# Side-chain preferences of a nanobody at a mixed strand and helix site on a phage protein

## The site and the starting interface

The target is a coil containing protein from an unclassified member of the Caudoviricetes, the tailed phages. Its binding site poses a mixed chemical problem. A strand running from I6 to E9 offers backbone for pairing, while I6, F10, L26 and M30 are nonpolar and need to be covered. Among them sit charged residues: E8, E9 and E22 are acidic, and R29 is basic. A binder has to bury the first group without stranding the second.

Target sequence: MSNITIKEEFLAGTSFKAAITEARDLSRRMSVAYVEFQFNGVTCNIGQDADLFLAEEDYRDGATRITYA

The binder is a nanobody, numbered sequentially along its chain.

Starting nanobody: QVQLQESGGGLVQAGGSLRLSCAASGRTISNYDVGWFRQAPGKEREFVATVLSSLGSVVYADFVKGRFTLSRDNAKNMVYLQMNSLKPEDTAVYYCGAPDTTLNPLRSENYEYWGQGTQVTVSS

Here is the predicted structure of the unmutated complex.
């Protein structure tokens, strides 16, 4: 496992779709296992090959933790 | 081409705070990722935090652990690093830098533009 999970903080008003899209792209750009962020109280860990459609579905379904690699 | 100038360094006691500033000229800073790195004697430059041009979000190195806050003021063309709960191991020269491209912002070798650096010394 890459020893690096990079924490990201988004500006207020960022959509969930934009946040997970940037986090996945950023994890690739930085070559890290996960980009971690909090989004409306949900803890998200998004990796380089994360299934963003599933992440959005989990968010809509009320998940409190979302992790896709 | 962008020119960067750091300020705000100094000597503080452990537990203290400093606010570093990175002033940009020549280009609008919001079009760039702007990162802070630090370098202690005998060490390579270490990633601290970067504000990203895309969404204006910030990424932090793990050692920061909520102690530092990076922000951008587009009207003043400034980036600020608020450093709280400082520890002796934070002692270093702090540099702001901007990459020319969308390369890996964690790696100092991908930054084309750098300031001169500002010394932060934290005494116990």
């Amino acid at each position: 496992m890459s020893n690096i999970t990079i924490k990201e903080e988004f500006l207020a008003g960022t959509s969930f779709k934009a946040a997970i899209t940037e986090a996945r792209d950023l994890s690739r750009r930085m070559s890290v296992a996960y980009v971690e962020f909090q989004f409306n109280g949900v803890t998200c860990n998004i990796g380089q090959d994360a299934d963003l459609f599933l992440a959005e579905e989990d968010y809509r379904d009320g998940a409190t933790r979302i992790t896709y690699a | 081409q962008v020119q960067l100038q750091e300020s705000g360094g100094g000597l503080v006691q452990a537990g203290g705070s400093l606010r570093l500033s990175c002033a940009a000229s020549g280009r609008t800073i919001s079009n760039y990722d702007v990162g802070w790195f630090r370098q202690a004697p005998g060490k390579e430059r270490e990633f601290v935090a970067t504000v990203l041009s895309s969404l204006g979000s910030v990424v932090y190195a793990d050692f920061v652990k909520g102690r530092f806050t990076l922000s951008r003021d587009n009207a003043k063309n400034m980036v600020y690093l608020q450093m709280n709960s400082l520890k002796p191991e934070d002692t270093a020269v702090y540099y702001c830098g901007a990459p020319d491209t969308t390369l890996n912002p964690l790696r100092s070798e991908n930054y084309e533009y750098w300031g001169q650096g500002t010394q932060v010394t934290v005494s116990s």

In the starting model, CDR1 contributes D33, which forms a salt bridge with target R29. CDR2 lies along the strand and reaches F10, A18, E22 and L26. CDR3 covers R29 and M30, and its L106 also reaches I6. None of this has been tested at the bench: structures and outcomes alike are model predictions. Each candidate below is compared with the best design so far.

## CDR2 and CDR3 around E22, E9 and R29

The first candidate carries S54G/P105M. In CDR2, S54 hydrogen-bonds to target E22; in CDR3, P105 packs against R29 and M30. S54G/P105M yields a binder that, compared to the best design so far, is predicted to grip the target less firmly. G54 has no steady contact, and M105 keeps M30 but not R29. Glycine has no side chain with which to replace the serine's hydrogen bond, which may contribute, though the pair does not separate the two effects.

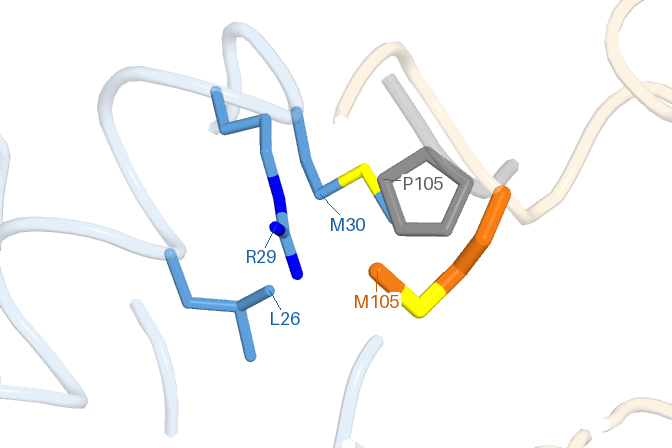
Close-up of P105M near target L26, R29 and M30, with the old side chain gray, the new one orange and the target residues blue. These views use one predicted model apiece and draw its polar contacts as dashes; the description keeps to bonds found in a majority of the models.

Next comes V58I/T102R. V58 in CDR2 pairs with E9 backbone to backbone, and T102 in CDR3 makes a backbone hydrogen bond to R29. Predicted binding affinity following V58I/T102R turns out lower. I58 keeps its pairing, while R102 is left with only a marginal contact to R29. Placing arginine beside arginine brings like charges together, a possible cost, but the larger side chain at 58 may matter too.

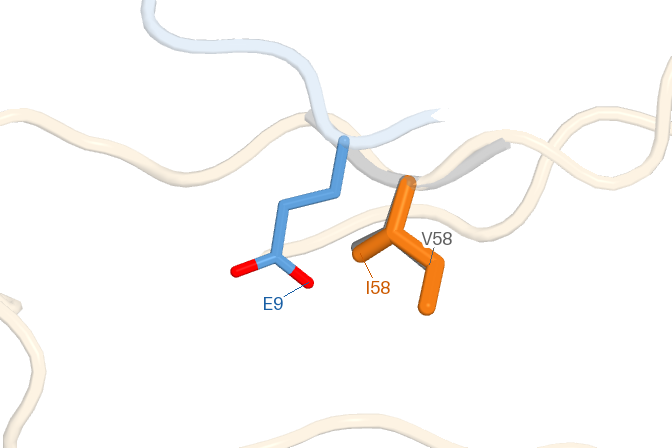
Close-up of V58I near target E9.

L55G/T102R keeps the same CDR3 substitution and changes a different CDR2 residue. L55 packs against F10, A18 and E22; T102 is as before. Relative to the best design so far, L55G/T102R is predicted to weaken the association with the target. G55 makes only slight contact with L11, and S54 loses its hydrogen bond to E22. The likely reason is that glycine leaves the nonpolar surface at F10 and A18 uncovered.

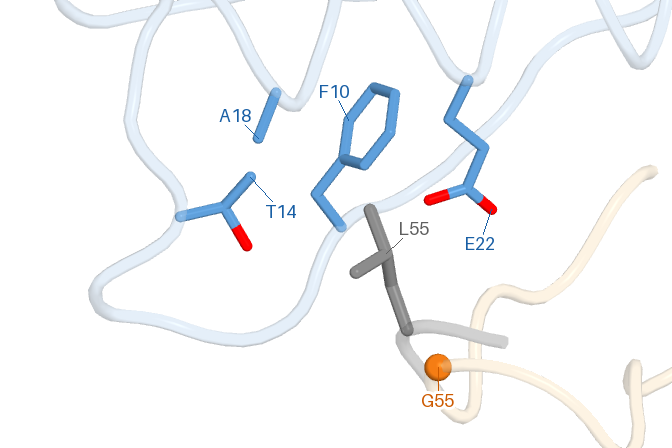
Close-up of L55G near target F10, T14, A18 and E22.

## Side chains facing I6, M30 and F10

L106Y is a single substitution in CDR3, where L106 packs against I6 and M30. If the binder undergoes L106Y, its complex with the target is expected to form far less readily. The model finds no dependable placement for the variant, so there are no new contacts to interpret. Tyrosine is bulkier than leucine and carries a polar hydroxyl, either of which could suit this nonpolar spot poorly.

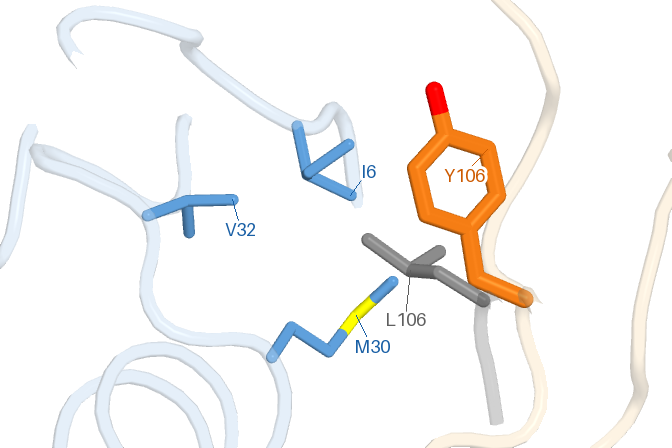
Close-up of L106Y near target I6, M30 and V32.

L55R/S57Y alters two CDR2 positions. L55 covers F10, A18 and E22, while S57 hydrogen-bonds to E8 and packs against E8 and F10. L55R/S57Y yields a binder that, compared to the best design so far, is predicted to grip the target far less firmly. Again the complex cannot be placed reliably. Arginine could in principle attract E22, but its charge is probably a poor match for F10 and A18; the contribution of tyrosine cannot be separated.

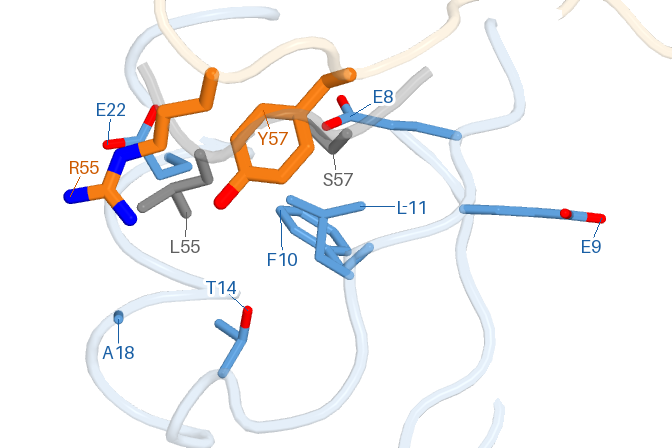
Close-up of L55R and S57Y near target E8, E9, F10, L11, T14, A18 and E22.

## The CDR3 loop beside R29

P99L/L103P changes two CDR3 residues. P99 has no steady contact with the target, and L103 makes a backbone hydrogen bond to R29. Predicted binding affinity following P99L/L103P turns out higher. P103 retains the backbone hydrogen bond, and L99 only grazes R29. These contacts do not explain the gain, nor do they show which substitution supplies it. Both are carried forward.

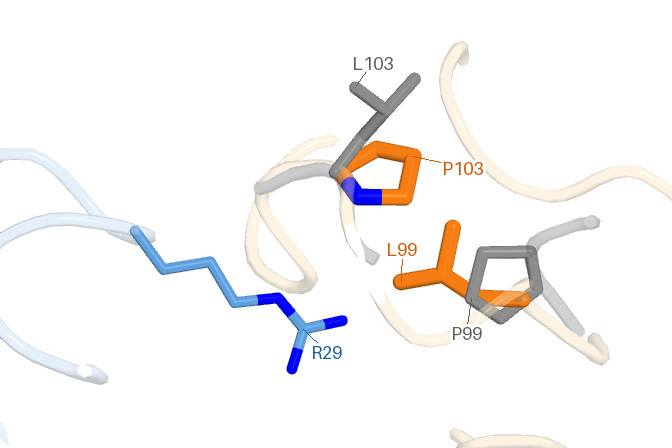
Close-up of P99L and L103P near target R29.

T101V/L106P is built on that design. T101 makes a backbone hydrogen bond to R29, and L106 packs against I6 and M30. Relative to the best design so far, T101V/L106P is predicted to weaken the association with the target greatly. No trustworthy pose emerges. Proline is smaller than leucine and may cover I6 and M30 less well, though T101V could share the blame.

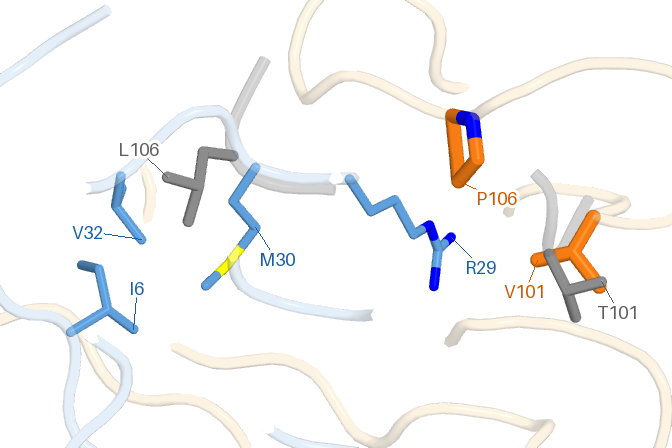
Close-up of T101V and L106P, laid onto the earlier design's pose, near target I6, R29, M30 and V32.

T102R/P103L brings arginine back to 102 and returns 103 to its starting leucine. Both T102 and P103 make backbone hydrogen bonds to R29. If the binder undergoes T102R/P103L, its complex with the target is expected to form about as readily. L103 keeps its hydrogen bond, while R102 has little contact with R29. Any effects of the two substitutions may be small or may offset each other; the best design so far stays unchanged.

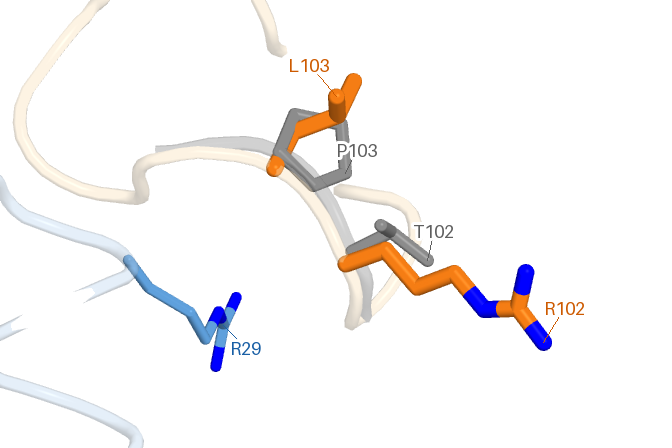
Close-up of T102R and P103L near target R29.

P105G tests one CDR3 position alone. P105 packs against R29 and M30. P105G yields a binder that, compared to the best design so far, is predicted to grip the target far less firmly. G105 has only a faint contact with M30, and hydrogen bonds from S57 to E22 and from the T102 backbone to R29 disappear as well. Without a side chain, glycine probably cannot cover this surface.

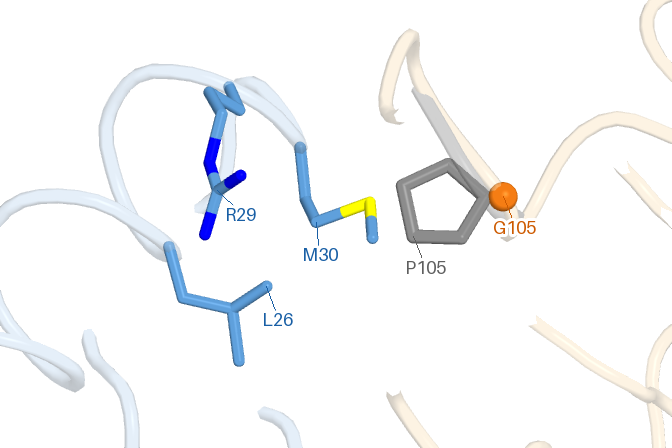
Close-up of P105G near target L26, R29 and M30.

## Strand pairing, the salt bridge and the CDR3 flank

V58K/L106S joins a CDR2 change to a CDR3 change. V58 pairs with the backbone of E9, and L106 packs against I6 and M30. Predicted binding affinity following V58K/L106S turns out much lower. K58 loses the pairing and has only weak contact with K7 and E9; S106 hardly meets M30. Serine is small and polar, so it likely makes a poor substitute for leucine, but the loss cannot be assigned to one position.

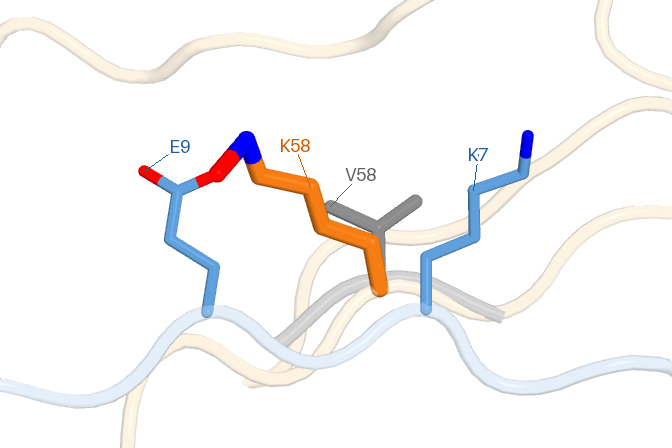
Close-up of V58K, with the old binder laid onto the new pose, near target K7 and E9.

D33Y/P103E pairs a CDR1 substitution with one in CDR3. D33 forms the salt bridge with R29, and P103 hydrogen-bonds to R29 through its backbone. Relative to the best design so far, D33Y/P103E is predicted to weaken the association with the target severely. The variant has no reliable pose. Tyrosine lacks the negative charge needed for the salt bridge, and E103 evidently does not make up for it in the prediction.

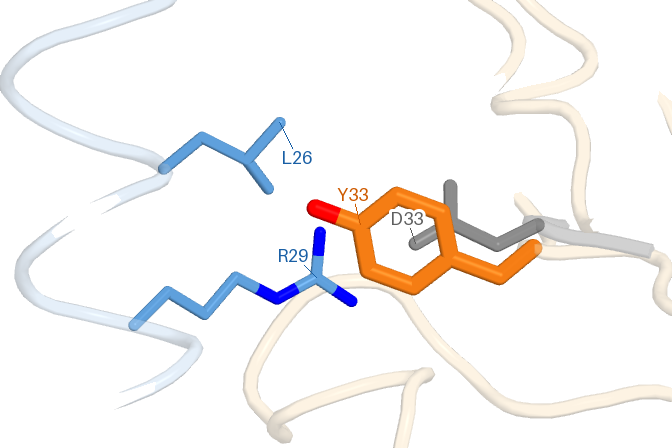
Close-up of D33Y, laid onto the earlier design's pose, near target L26 and R29.

N110D changes a CDR3 residue that has no steady contact with the target. If the binder undergoes N110D, its complex with the target is expected to form more readily. D110 also lacks a steady contact, and some CDR3 contacts with R29 and M30 are lost elsewhere. The contacts therefore offer no explanation for the gain. N110D joins P99L/L103P in the best design so far.

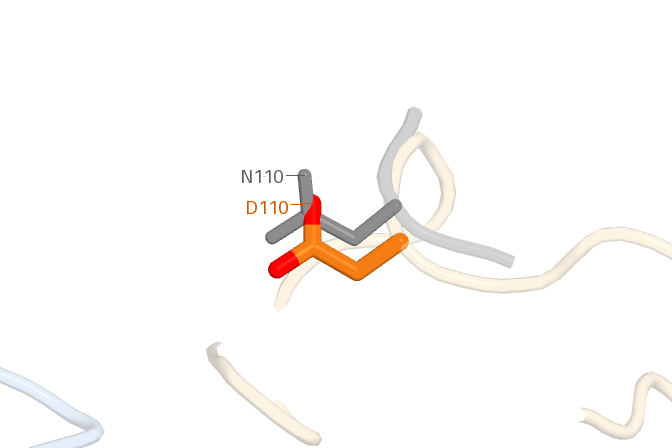
Close-up of N110D, with no target residue close enough to be drawn.

## CDR2 combined with position 106

V58I/L106Y combines two substitutions already seen in other settings. V58 pairs with E9, and L106 packs against I6 and M30. V58I/L106Y yields a binder that, compared to the best design so far, is predicted to grip the target far less firmly. I58 preserves the pairing, but Y106 reaches only M30, and V59 also loses I6. Tyrosine's bulk and polarity again look ill suited to this spot.

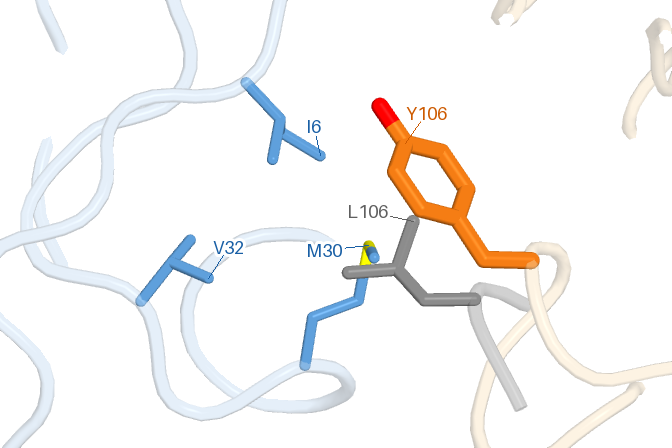
Close-up of L106Y near target I6, M30 and V32.

S54N/L106F starts from S54, hydrogen-bonded to E22, and L106, packed against I6 and M30. Predicted binding affinity following S54N/L106F turns out much lower. N54 keeps its hydrogen bond and F106 keeps both nonpolar contacts, yet V59 loses I6 and Y60 loses its backbone pairing with K7. Phenylalanine's greater bulk may disturb the neighboring fit, although S54N could contribute.

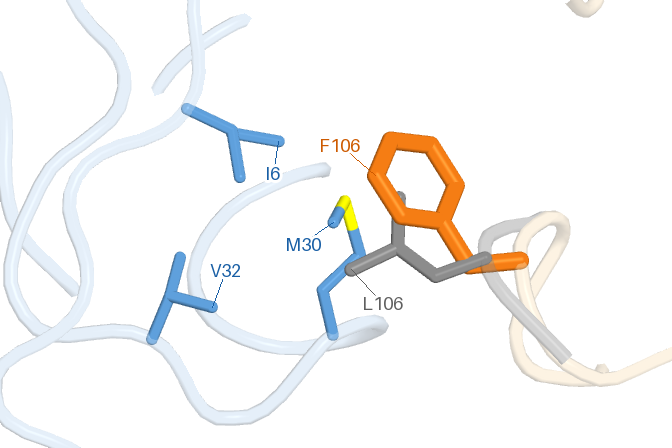
Close-up of L106F near target I6, M30 and V32.

## CDR3 positions 102 to 106

T102K/N104R introduces two basic residues. T102 hydrogen-bonds to R29 through its backbone, and N104 packs against R29 and M30. Relative to the best design so far, T102K/N104R is predicted to strengthen the association with the target. K102 makes little contact with R29, R104 packs against M30 alone, and P105 regains its packing on R29. Because other contacts are lost in CDR2 and at Y60, the tally does not account for the gain. Both substitutions are carried forward.

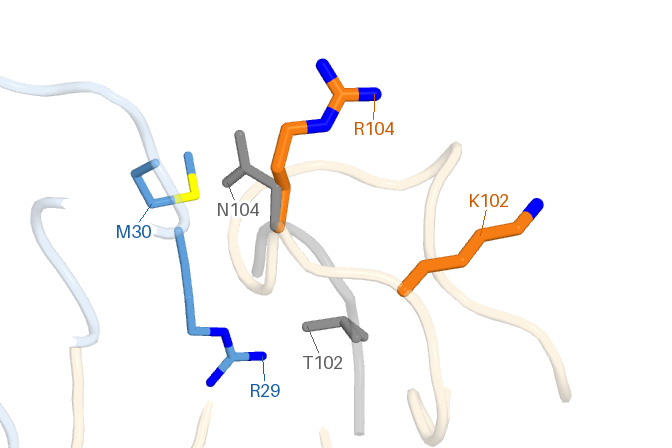
Close-up of T102K and N104R near target R29 and M30.

P103L/R104N reverts both positions to their starting residues while K102 remains. P103 makes its backbone hydrogen bond to R29, and R104 packs against M30. If the binder undergoes P103L/R104N, its complex with the target is expected to form less readily. L103 keeps the hydrogen bond, and N104 gains one to the backbone of R29 while packing on R29 and M30. The contacts give no reason for the loss.

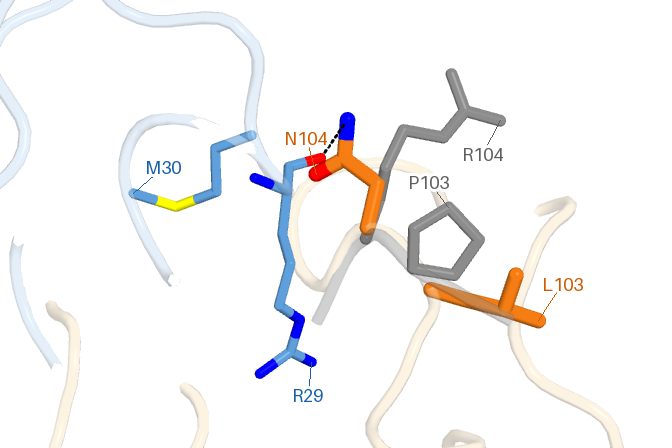
Close-up of P103L and R104N near target R29 and M30.

P103W/L106I enlarges one side chain and reshapes another. P103 has its backbone hydrogen bond to R29, and L106 packs against I6 and M30. P103W/L106I yields a binder that, compared to the best design so far, is predicted to grip the target far less firmly. W103 keeps the hydrogen bond, but I106 loses I6. Isoleucine is as nonpolar as leucine but differently branched, which may matter here; tryptophan's bulk is an alternative cause.

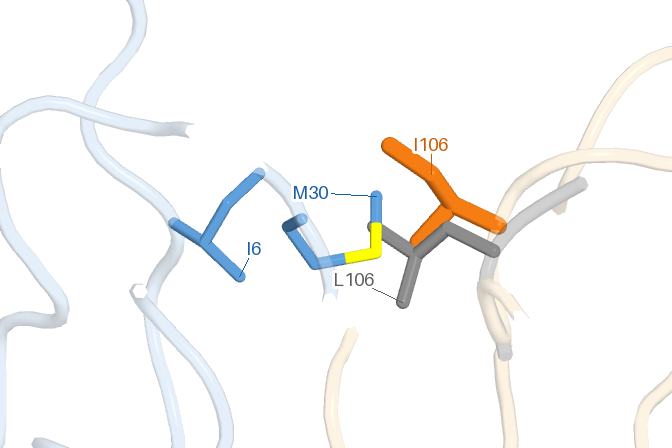
Close-up of L106I near target I6 and M30.

## The CDR2 contact with F10, A18 and E22

L55F is a single substitution at the CDR2 residue that packs against F10, A18 and E22. Predicted binding affinity following L55F turns out much lower. The variant has no credible pose, so its contacts cannot be read. Since phenylalanine is also nonpolar, its larger size is the more likely problem.

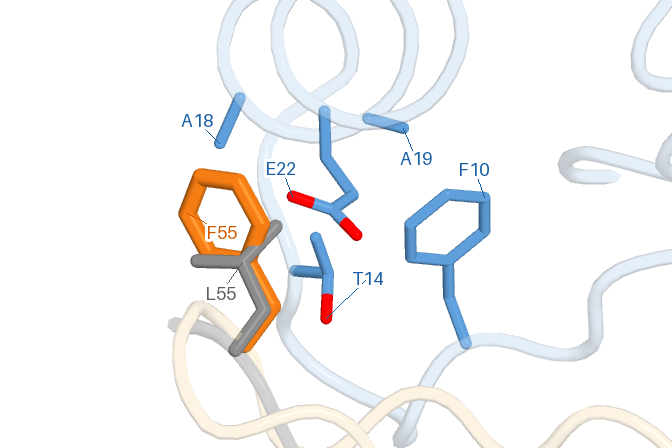
Close-up of L55F, laid onto the earlier design's pose, near target F10, T14, A18, A19 and E22.

L55M/L106M places methionine at both leucine positions, the one facing F10, A18 and E22 and the one facing I6 and M30. Relative to the best design so far, L55M/L106M is predicted to weaken the association with the target drastically. The model gives no secure placement. Methionine is nonpolar but more flexible than leucine, which may make it a poorer fit; the pair does not show which site matters more.

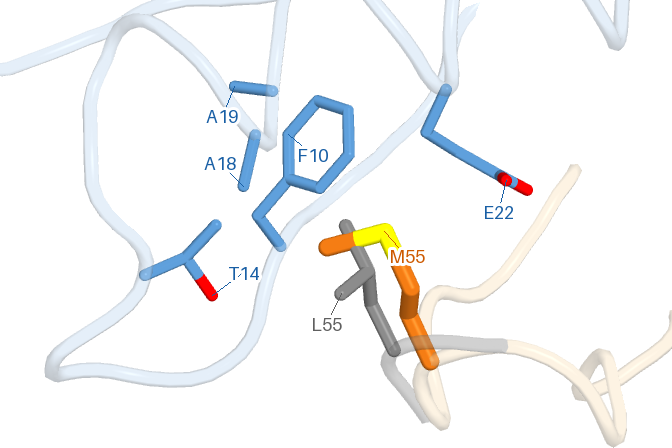
Close-up of L55M near target F10, T14, A18, A19 and E22.

The overall best is therefore the design carrying P99L/T102K/L103P/N104R/N110D, predicted to bind far more strongly than the starting nanobody.

Final nanobody: QVQLQESGGGLVQAGGSLRLSCAASGRTISNYDVGWFRQAPGKEREFVATVLSSLGSVVYADFVKGRFTLSRDNAKNMVYLQMNSLKPEDTAVYYCGALDTKPRPLRSEDYEYWGQGTQVTVSS

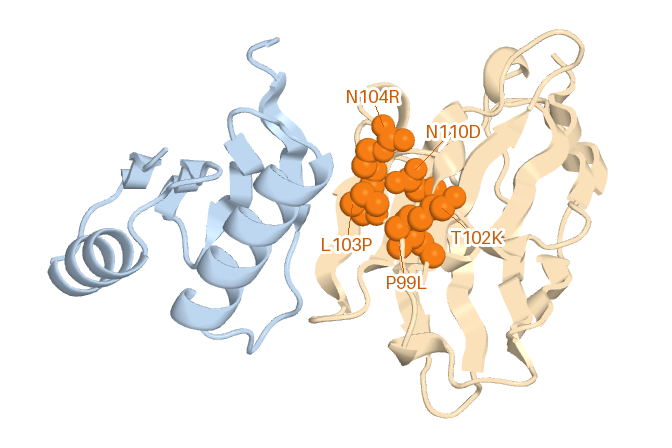
The whole final complex, with the target pale blue, the binder pale orange and the side chains that differ from the start shown as orange spheres.

## What this target wants from a binder

The predictions favor leucine at binder positions 55 and 106. L55 covers F10, A18 and E22, and L106 covers I6 and M30. Every replacement tried at either position accompanies a loss, and L55F and L106Y are each strongly unfavorable alone. Being nonpolar is not enough, so extra bulk, charge and small polar side chains are best avoided there.

At 105, proline is favored against R29 and M30: glycine alone is costly, while methionine was tried only alongside S54G. Elsewhere the evidence comes from combinations. It is consistent with keeping D33 as the acidic partner of R29, S54 as a hydrogen-bonding partner of E22, and V58 in its backbone pairing with E9.

CDR3 positions 102 to 104 tolerate more change. The predictions favor K102 and R104 as a pair, and P103 together with L99, without showing which member matters. N110D is favored on its own, a reminder that a useful substitution need not touch the target, and that counting contacts alone can mislead.